# Design review: a nanobody against a Paenibacillus DUF2187 domain-containing protein

Target sequence: MYIFKGDVVRTRSGETGEITATWGVARAHAELRQDSDGRAVPIFQTEIVEVIRRGEPAKSKGRRHKA

Starting nanobody, numbered sequentially along the chain: QVQLQESGGGLEQPGGSLRLSCATSGVGFRILFMGWYRQAPGKQRELVATFASDGDAFYADFVEGRFTISRDNAKNTVYLQMNGLRPEDTAVYYCHARLPSLLTGPISNYWGQGTQVTVSS

This is the structural model for those sequences.
Amino acid sequence: MYIFKGDVVRTRSGETGEITATWGVARAHAELRQDSDGRAVPIFQTEIVEVIRRGEPAKSKGRRHKA
Amino acid sequence: QVQLQESGGGLEQPGGSLRLSCATSGVGFRILFMGWYRQAPGKQRELVATFASDGDAFYADFVEGRFTISRDNAKNTVYLQMNGLRPEDTAVYYCHARLPSLLTGPISNYWGQGTQVTVSS
């Protein structure tokens, strides 16, 4: 299962929210902005059990420089 | 019961240094992420740095080069070495831990009470 920024996901613990970043070796980690309180927390991508909705392609001001 | 205890905040001059510590207690299993967030008045709490159980560290873009996160697994303690402090680093710094959901029910994220860091001339 591939996870991209903007995806809305559900974790094994029942958390839902938007993926705002991915990082780490083999992109093993992500930042989840929790729907419940709007706080962004780090997660392992293996905690994700469902992609509720794919994000739309990001409108960027330029090419990504950090990926 | 998981508890997080922060220490090391204080008042510094621009360019100065502080070292924050966060010890956990009540945890007998793997912590998935442990690290630091900060919140300035009128702003959202934002990730500063976090250390994953797989050994990777992450730093927010605004931190790169000035702060270093480290972990002492034997003590279940994480440190944030803050060098080159700037006035915009002024905030309450919160320790954060993420635990496996199967061990703690639906609550996976734990927060300390915060330690104030103030950088002023």

All structures and outcomes here are computed predictions, and none has been measured experimentally.

## Phe33Met + Phe58Met

For the binder carrying Phe33Met + Phe58Met, predicted association is strongly disfavored relative to the starting design, the first incumbent. In CDR1, Phe33 lies against target His29, Pro42, Ile43 and Phe44, while Phe58 in CDR2 meets target Trp23. The mutant cannot be placed reliably on the target. Flexible methionines may be poor substitutes for flat rings here, though their separate effects are unknown.

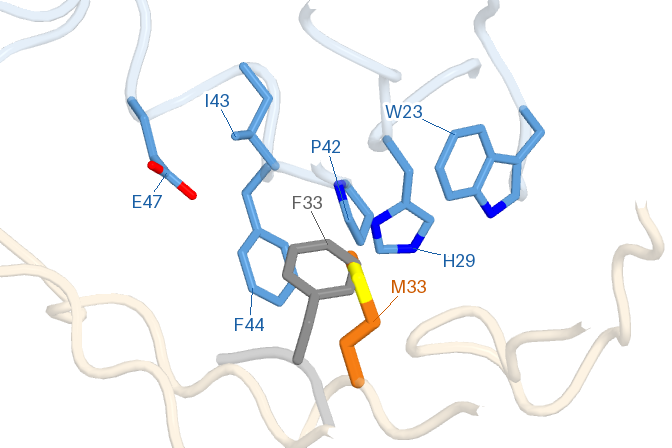
Phe33Met, with the old side chain in gray, the new one in orange, and target residues including His29, Pro42 and Phe44 in blue. The close-ups each come from a single predicted structure, whose polar contacts are dashed; the text goes by what most predictions agree on, which may be fewer bonds.

## Arg98Gly

Introducing Arg98Gly sharply decreases predicted affinity. From CDR3, Arg98 forms salt bridges with target Glu15 and Glu47 and rests on target Ile43. Glycine offers neither charge nor side-chain surface, which probably explains why no dependable binding mode emerges.

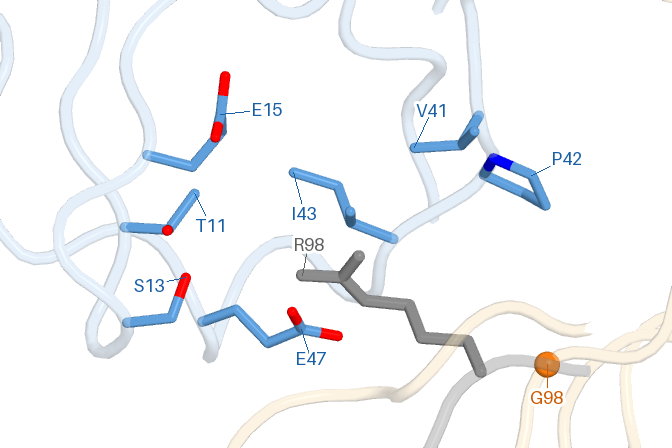
Arg98Gly near target Glu15, Ile43 and Glu47.

## Arg98Gln

Modelling Arg98Gln suggests much poorer binding, again without a trustworthy placement. Glutamine is fairly long and can donate hydrogen bonds, but it is neutral. Polarity alone appears insufficient for the target's Glu15 and Glu47.

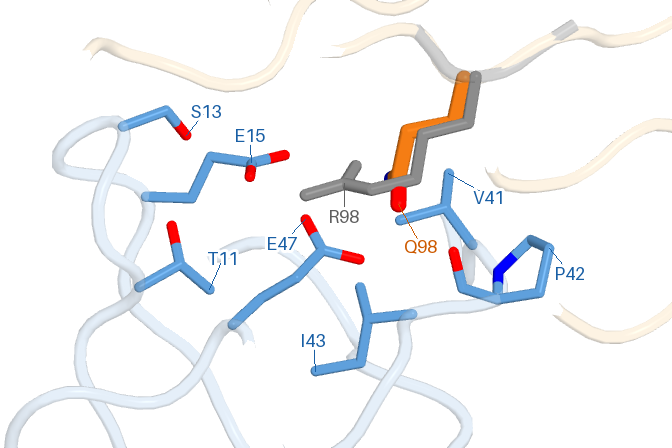
Arg98Gln laid onto the incumbent's pose, near target Glu15 and Glu47.

## Ser108Thr

With Ser108Thr, computed association is on par with the incumbent, which stays. In CDR3, Ser108 only grazes target Ser13 and Glu15, and threonine makes no lasting contact, so this position looks peripheral. Binder Tyr37 gains contact with target Pro42, to no evident benefit.

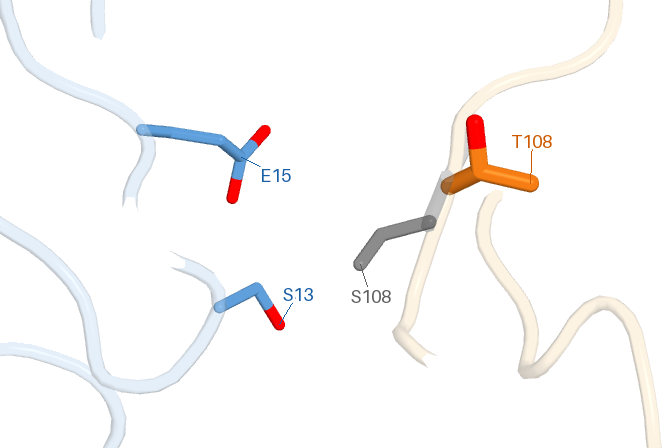
Ser108Thr beside target Ser13 and Glu15.

## Asp56Arg + Arg98Lys

Introducing Asp56Arg + Arg98Lys greatly lowers predicted affinity. The first replacement reverses a CDR2 charge beside target His29, and the second shortens the side chain spanning target Glu15 and Glu47. The resulting complex is too uncertain to show which contacts survive.

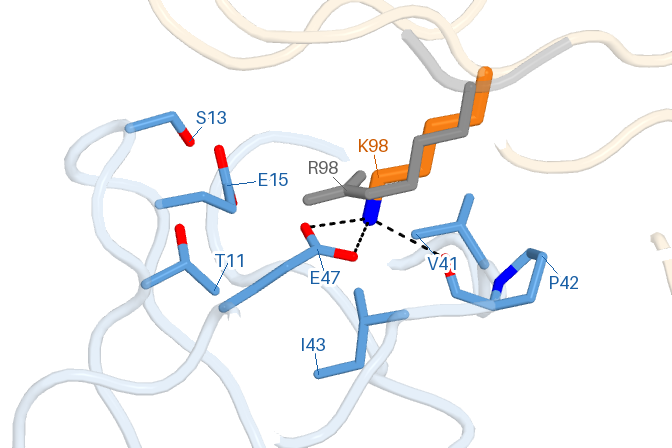
The Arg98Lys replacement of the pair, near target Glu15 and Glu47.

## Arg98Lys

Modelling Arg98Lys alone suggests poorer binding. Lysine keeps the salt bridge to target Glu47 and hydrogen-bonds to the backbone of target Pro42, but gives up the target's Glu15 and Ile43. Binder Asn109 also loses its hydrogen bond to target Glu15, and binder Asp54 its contact with target Phe44.

Charge seems to do only part of the job, with arginine's broad guanidinium group needed to reach both acids. The milder loss here also implies that Asp56Arg adds harm in the preceding pair.

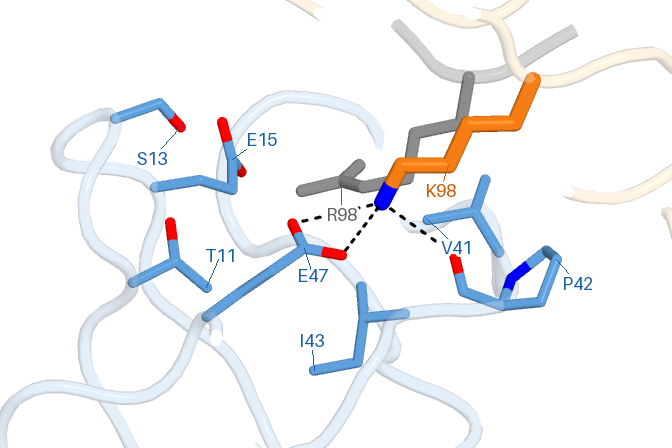
Arg98Lys among target Glu15, Pro42 and Glu47.

## Phe33Ile + Arg98Leu

For the binder carrying Phe33Ile + Arg98Leu, predicted association is heavily disfavored, and no credible complex results. Isoleucine removes the ring lying on the target's Pro42 to Phe44 strand, and leucine cannot form salt bridges. Losing binder Arg98 could account for the whole drop, so little can be inferred about isoleucine.

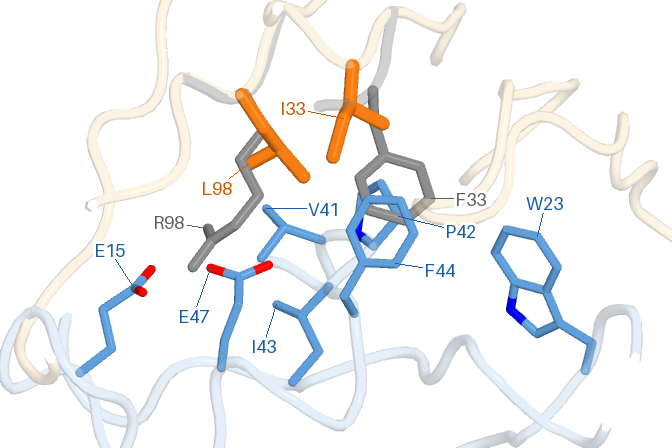
Phe33Ile + Arg98Leu laid onto the incumbent's pose, with target Glu15, Pro42, Phe44 and Glu47.

## Ser53Gly + Ser101Glu

Introducing Ser53Gly + Ser101Glu decreases computed affinity. Binder position 53 skims target Phe44 either way, while CDR3 Glu101 loses the contact serine makes with target Ser13. In CDR2, Ala52 leaves target His29 and Asp54 loses its hydrogen bond to it. Glycine may loosen that loop, or glutamate may be unwelcome near an acidic patch; the pair cannot distinguish these causes.

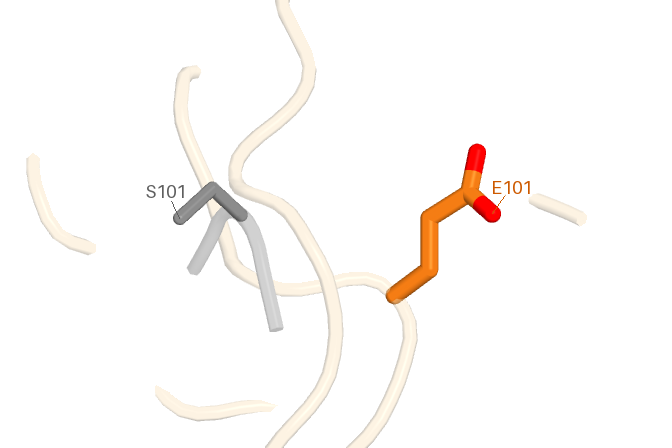
Ser101Glu with the old binder laid onto the new pose and no target residue close enough to draw.

## Leu32Arg + His96Ile

Modelling Leu32Arg + His96Ile suggests essentially unchanged binding, and neither replacement is kept. In CDR1, arginine touches target Phe44 as leucine does, presumably through its aliphatic stem. In CDR3, position 96 trades target Pro42 for Val41. Binder Tyr37 gains a hydrogen bond to target Glu31 and contact with Pro42, while binder Ala52 leaves target His29. These changes may simply balance.

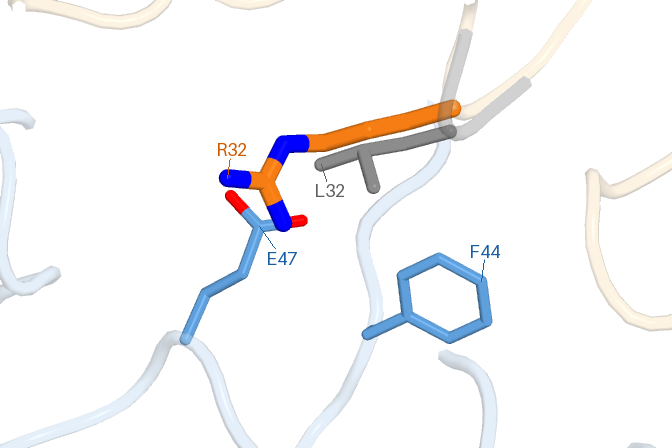
Leu32Arg near target Phe44 and Glu47.

## Asn109Tyr

With Asn109Tyr, predicted association is disfavored relative to the incumbent. In CDR3, Asn109 hydrogen-bonds to target Glu15 and touches Val41. Tyrosine instead bonds to target Asp37 and lies along Arg39 and Val41, and the binder shifts.

Binder Ile107 gains contacts with target Gln34 and Val41, but binder Thr50 leaves target Pro42. Binder Arg98 exchanges its hold on target Glu15 and Ile43 for a bond to the Pro42 backbone. The new contacts apparently fail to repay those lost.

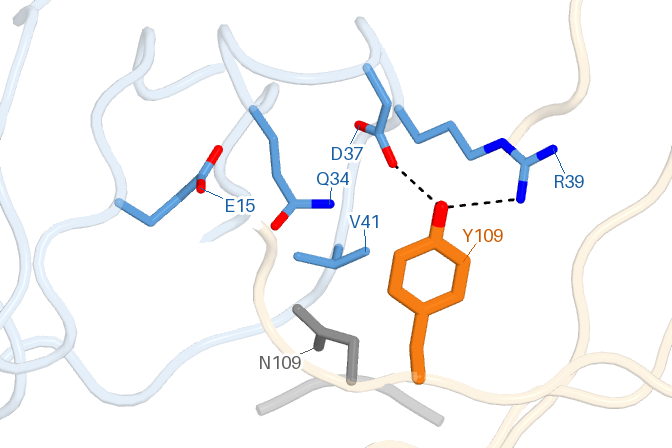
Asn109Tyr among target Glu15, Asp37, Arg39 and Val41.

## Phe58His

Introducing Phe58His increases predicted affinity, and this mutant becomes the incumbent. Histidine preserves the contact with target Trp23. Elsewhere, binder Asp56 gains a hydrogen bond to target His29, and binder Tyr37 reaches target Pro42. A smaller, more polar ring may let neighbouring residues settle better while still covering the tryptophan.

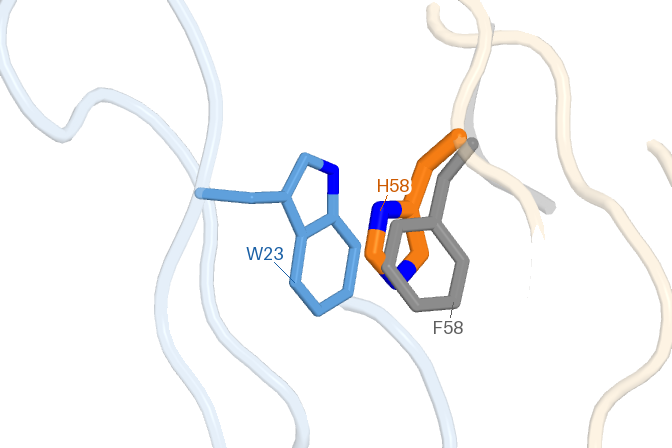
Phe58His beside target Trp23.

## Phe33Tyr

Modelling Phe33Tyr suggests better binding, so it joins His58 in the incumbent. The ring retains its contacts with target His29, Pro42, Ile43 and Phe44, and tyrosine adds hydrogen bonds to His29 and the backbone of Ile43 and Phe44. Satisfying these polar groups likely outweighs what target His29 loses: contact with binder Ala52 and the hydrogen bond with binder Asp56.

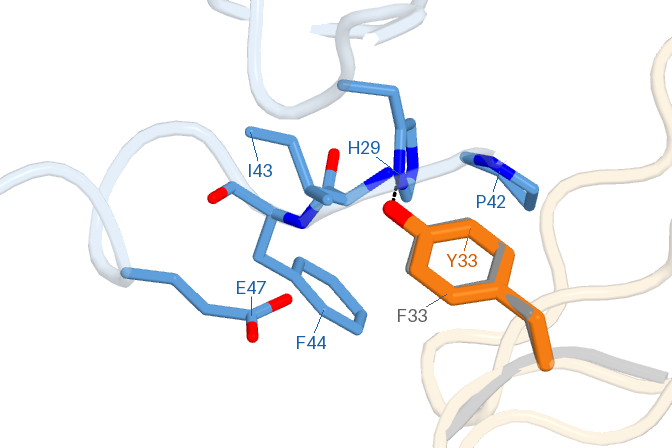
Phe33Tyr with target His29, Pro42, Ile43 and Phe44.

## Asp56Tyr + Pro100Gln

For the binder carrying Asp56Tyr + Pro100Gln, predicted association is favored over the incumbent, and both replacements carry forward. Binder Asp56 at this stage hydrogen-bonds to target Trp23 and touches His29. Tyrosine removes the charge and spreads across target Trp23, Gly24, Val25 and His29. CDR3 position 100 has no persistent contact before or after, but losing proline could alter the loop, so neither replacement earns sole credit.

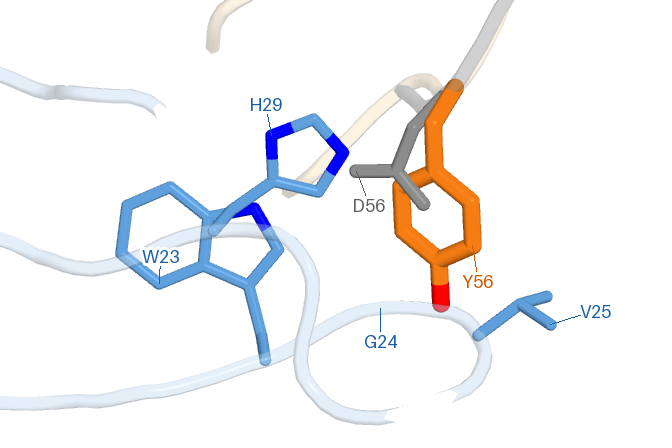
Asp56Tyr with target Trp23, Gly24, Val25 and His29.

## Thr50Asp + Ser53Leu

Introducing Thr50Asp + Ser53Leu into CDR2 severely reduces predicted affinity and leaves the binder's placement unresolved. Binder Thr50 sits against target Pro42, where burying a carboxylate would probably be costly. Leucine may also crowd target Phe44, which serine only brushes. Either could be responsible.

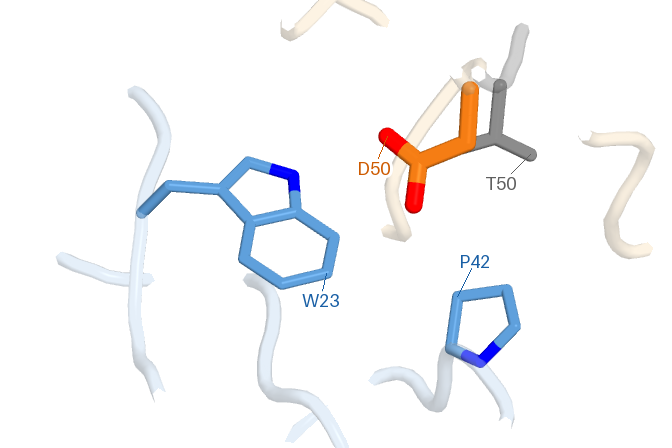
Thr50Asp laid onto the incumbent's pose, near target Trp23 and Pro42.

## Leu32Val

Modelling Leu32Val suggests about the same binding, and the incumbent stays. Binder Leu32 now makes only glancing contact with target Phe44 and Glu47. Valine rests against that phenylalanine, and the backbone of binder Ile107 gains a hydrogen bond to target Ser13, without evident benefit. Position 32 again looks tolerant.

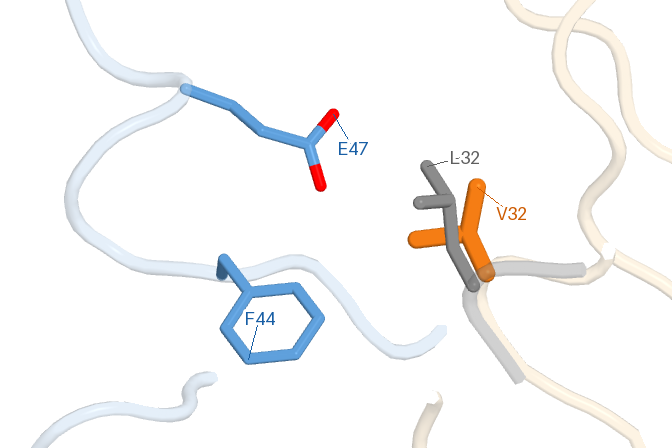
Leu32Val near target Phe44 and Glu47.

## Tyr33Leu + Asp54Ser

With Tyr33Leu + Asp54Ser, computed association is strongly disfavored. Leucine still covers target Pro42, Ile43 and Phe44 but cannot make tyrosine's hydrogen bonds. Serine loses aspartate's bond to target His29 and its contact with Phe44, so neither position now holds His29. New contacts from binder Tyr37 to target Glu31 and binder Ala52 to target Phe44 do not compensate. Nonpolar contact alone seems inadequate here.

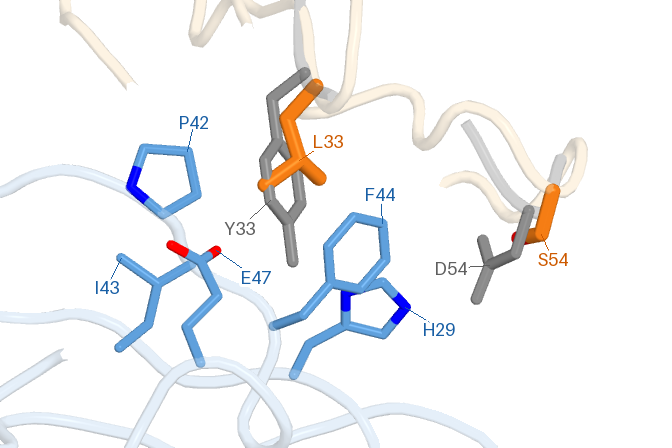
Tyr33Leu + Asp54Ser with target His29, Pro42, Ile43 and Phe44.

## Tyr56Asn

Introducing Tyr56Asn leaves predicted affinity about unchanged, and Tyr56 stays. Asparagine gives up target Gly24 and Val25, but hydrogen-bonds to Trp23 and touches His29, much as aspartate does. Tyrosine's wider coverage thus appears dispensable. The gain from Asp56Tyr + Pro100Gln may instead reflect removal of the charge, or the change at binder position 100.

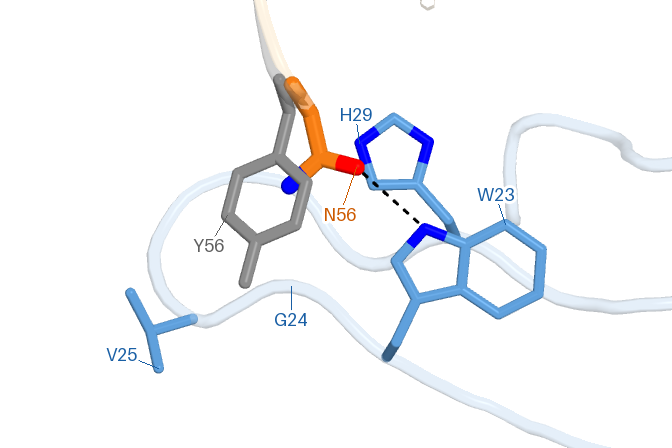
Tyr56Asn with target Trp23, Gly24, Val25 and His29.

## Asn109Tyr on the updated incumbent

Modelling Asn109Tyr in this background suggests far poorer binding. This time tyrosine keeps the hydrogen bond to target Glu15 and the contact with Val41, and also touches target Gln34. The contacts do not explain the loss, although two unfavorable results hint that the ring is too bulky here.

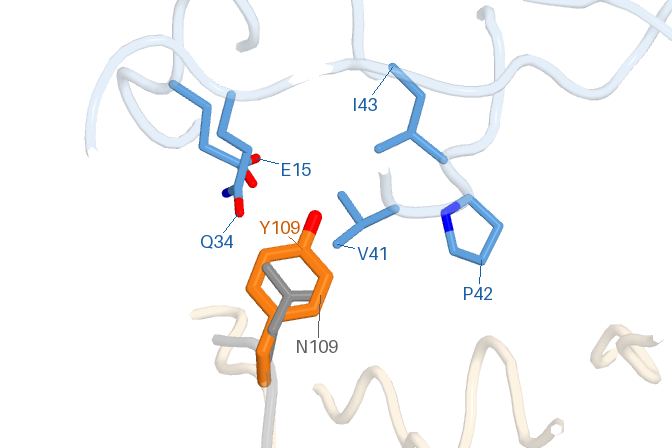
Asn109Tyr among target Glu15, Gln34 and Val41.

## Phe33Tyr + Asp56Tyr + Phe58His + Pro100Gln

The best design carries these four replacements. It is predicted to bind far better than the starting nanobody, with a confidently modelled interface.

Final sequence: QVQLQESGGGLEQPGGSLRLSCATSGVGFRILYMGWYRQAPGKQRELVATFASDGYAHYADFVEGRFTISRDNAKNTVYLQMNGLRPEDTAVYYCHARLQSLLTGPISNYWGQGTQVTVSS

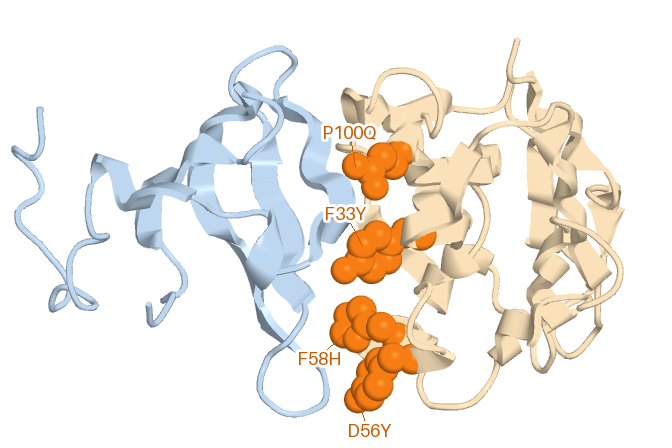
The whole final complex, with the target in pale blue, the binder in pale orange and the side chains that differ from the start as orange spheres.

## What this target wants from a binder

The predictions favor an interface built on binder positions 33 and 98. Tyrosine at 33 both covers and hydrogen-bonds to the target's Pro42 to Phe44 strand and His29. Arginine at 98 bridges target Glu15 and Glu47, and even lysine falls short. Binder Asp54 and Asn109 support them with hydrogen bonds to target His29 and Glu15, respectively.

Beside target Trp23, the models favor histidine at binder position 58 and accept either neutral residue tried at 56, tyrosine or asparagine, alongside Gln100. Binder positions 32 and 108 appear tolerant.

The predictions argue against replacing binder Arg98 or putting tyrosine at 109. With less certainty, since the evidence comes from paired replacements, they also discourage aliphatic residues at 33, aspartate at 50 and arginine at 56.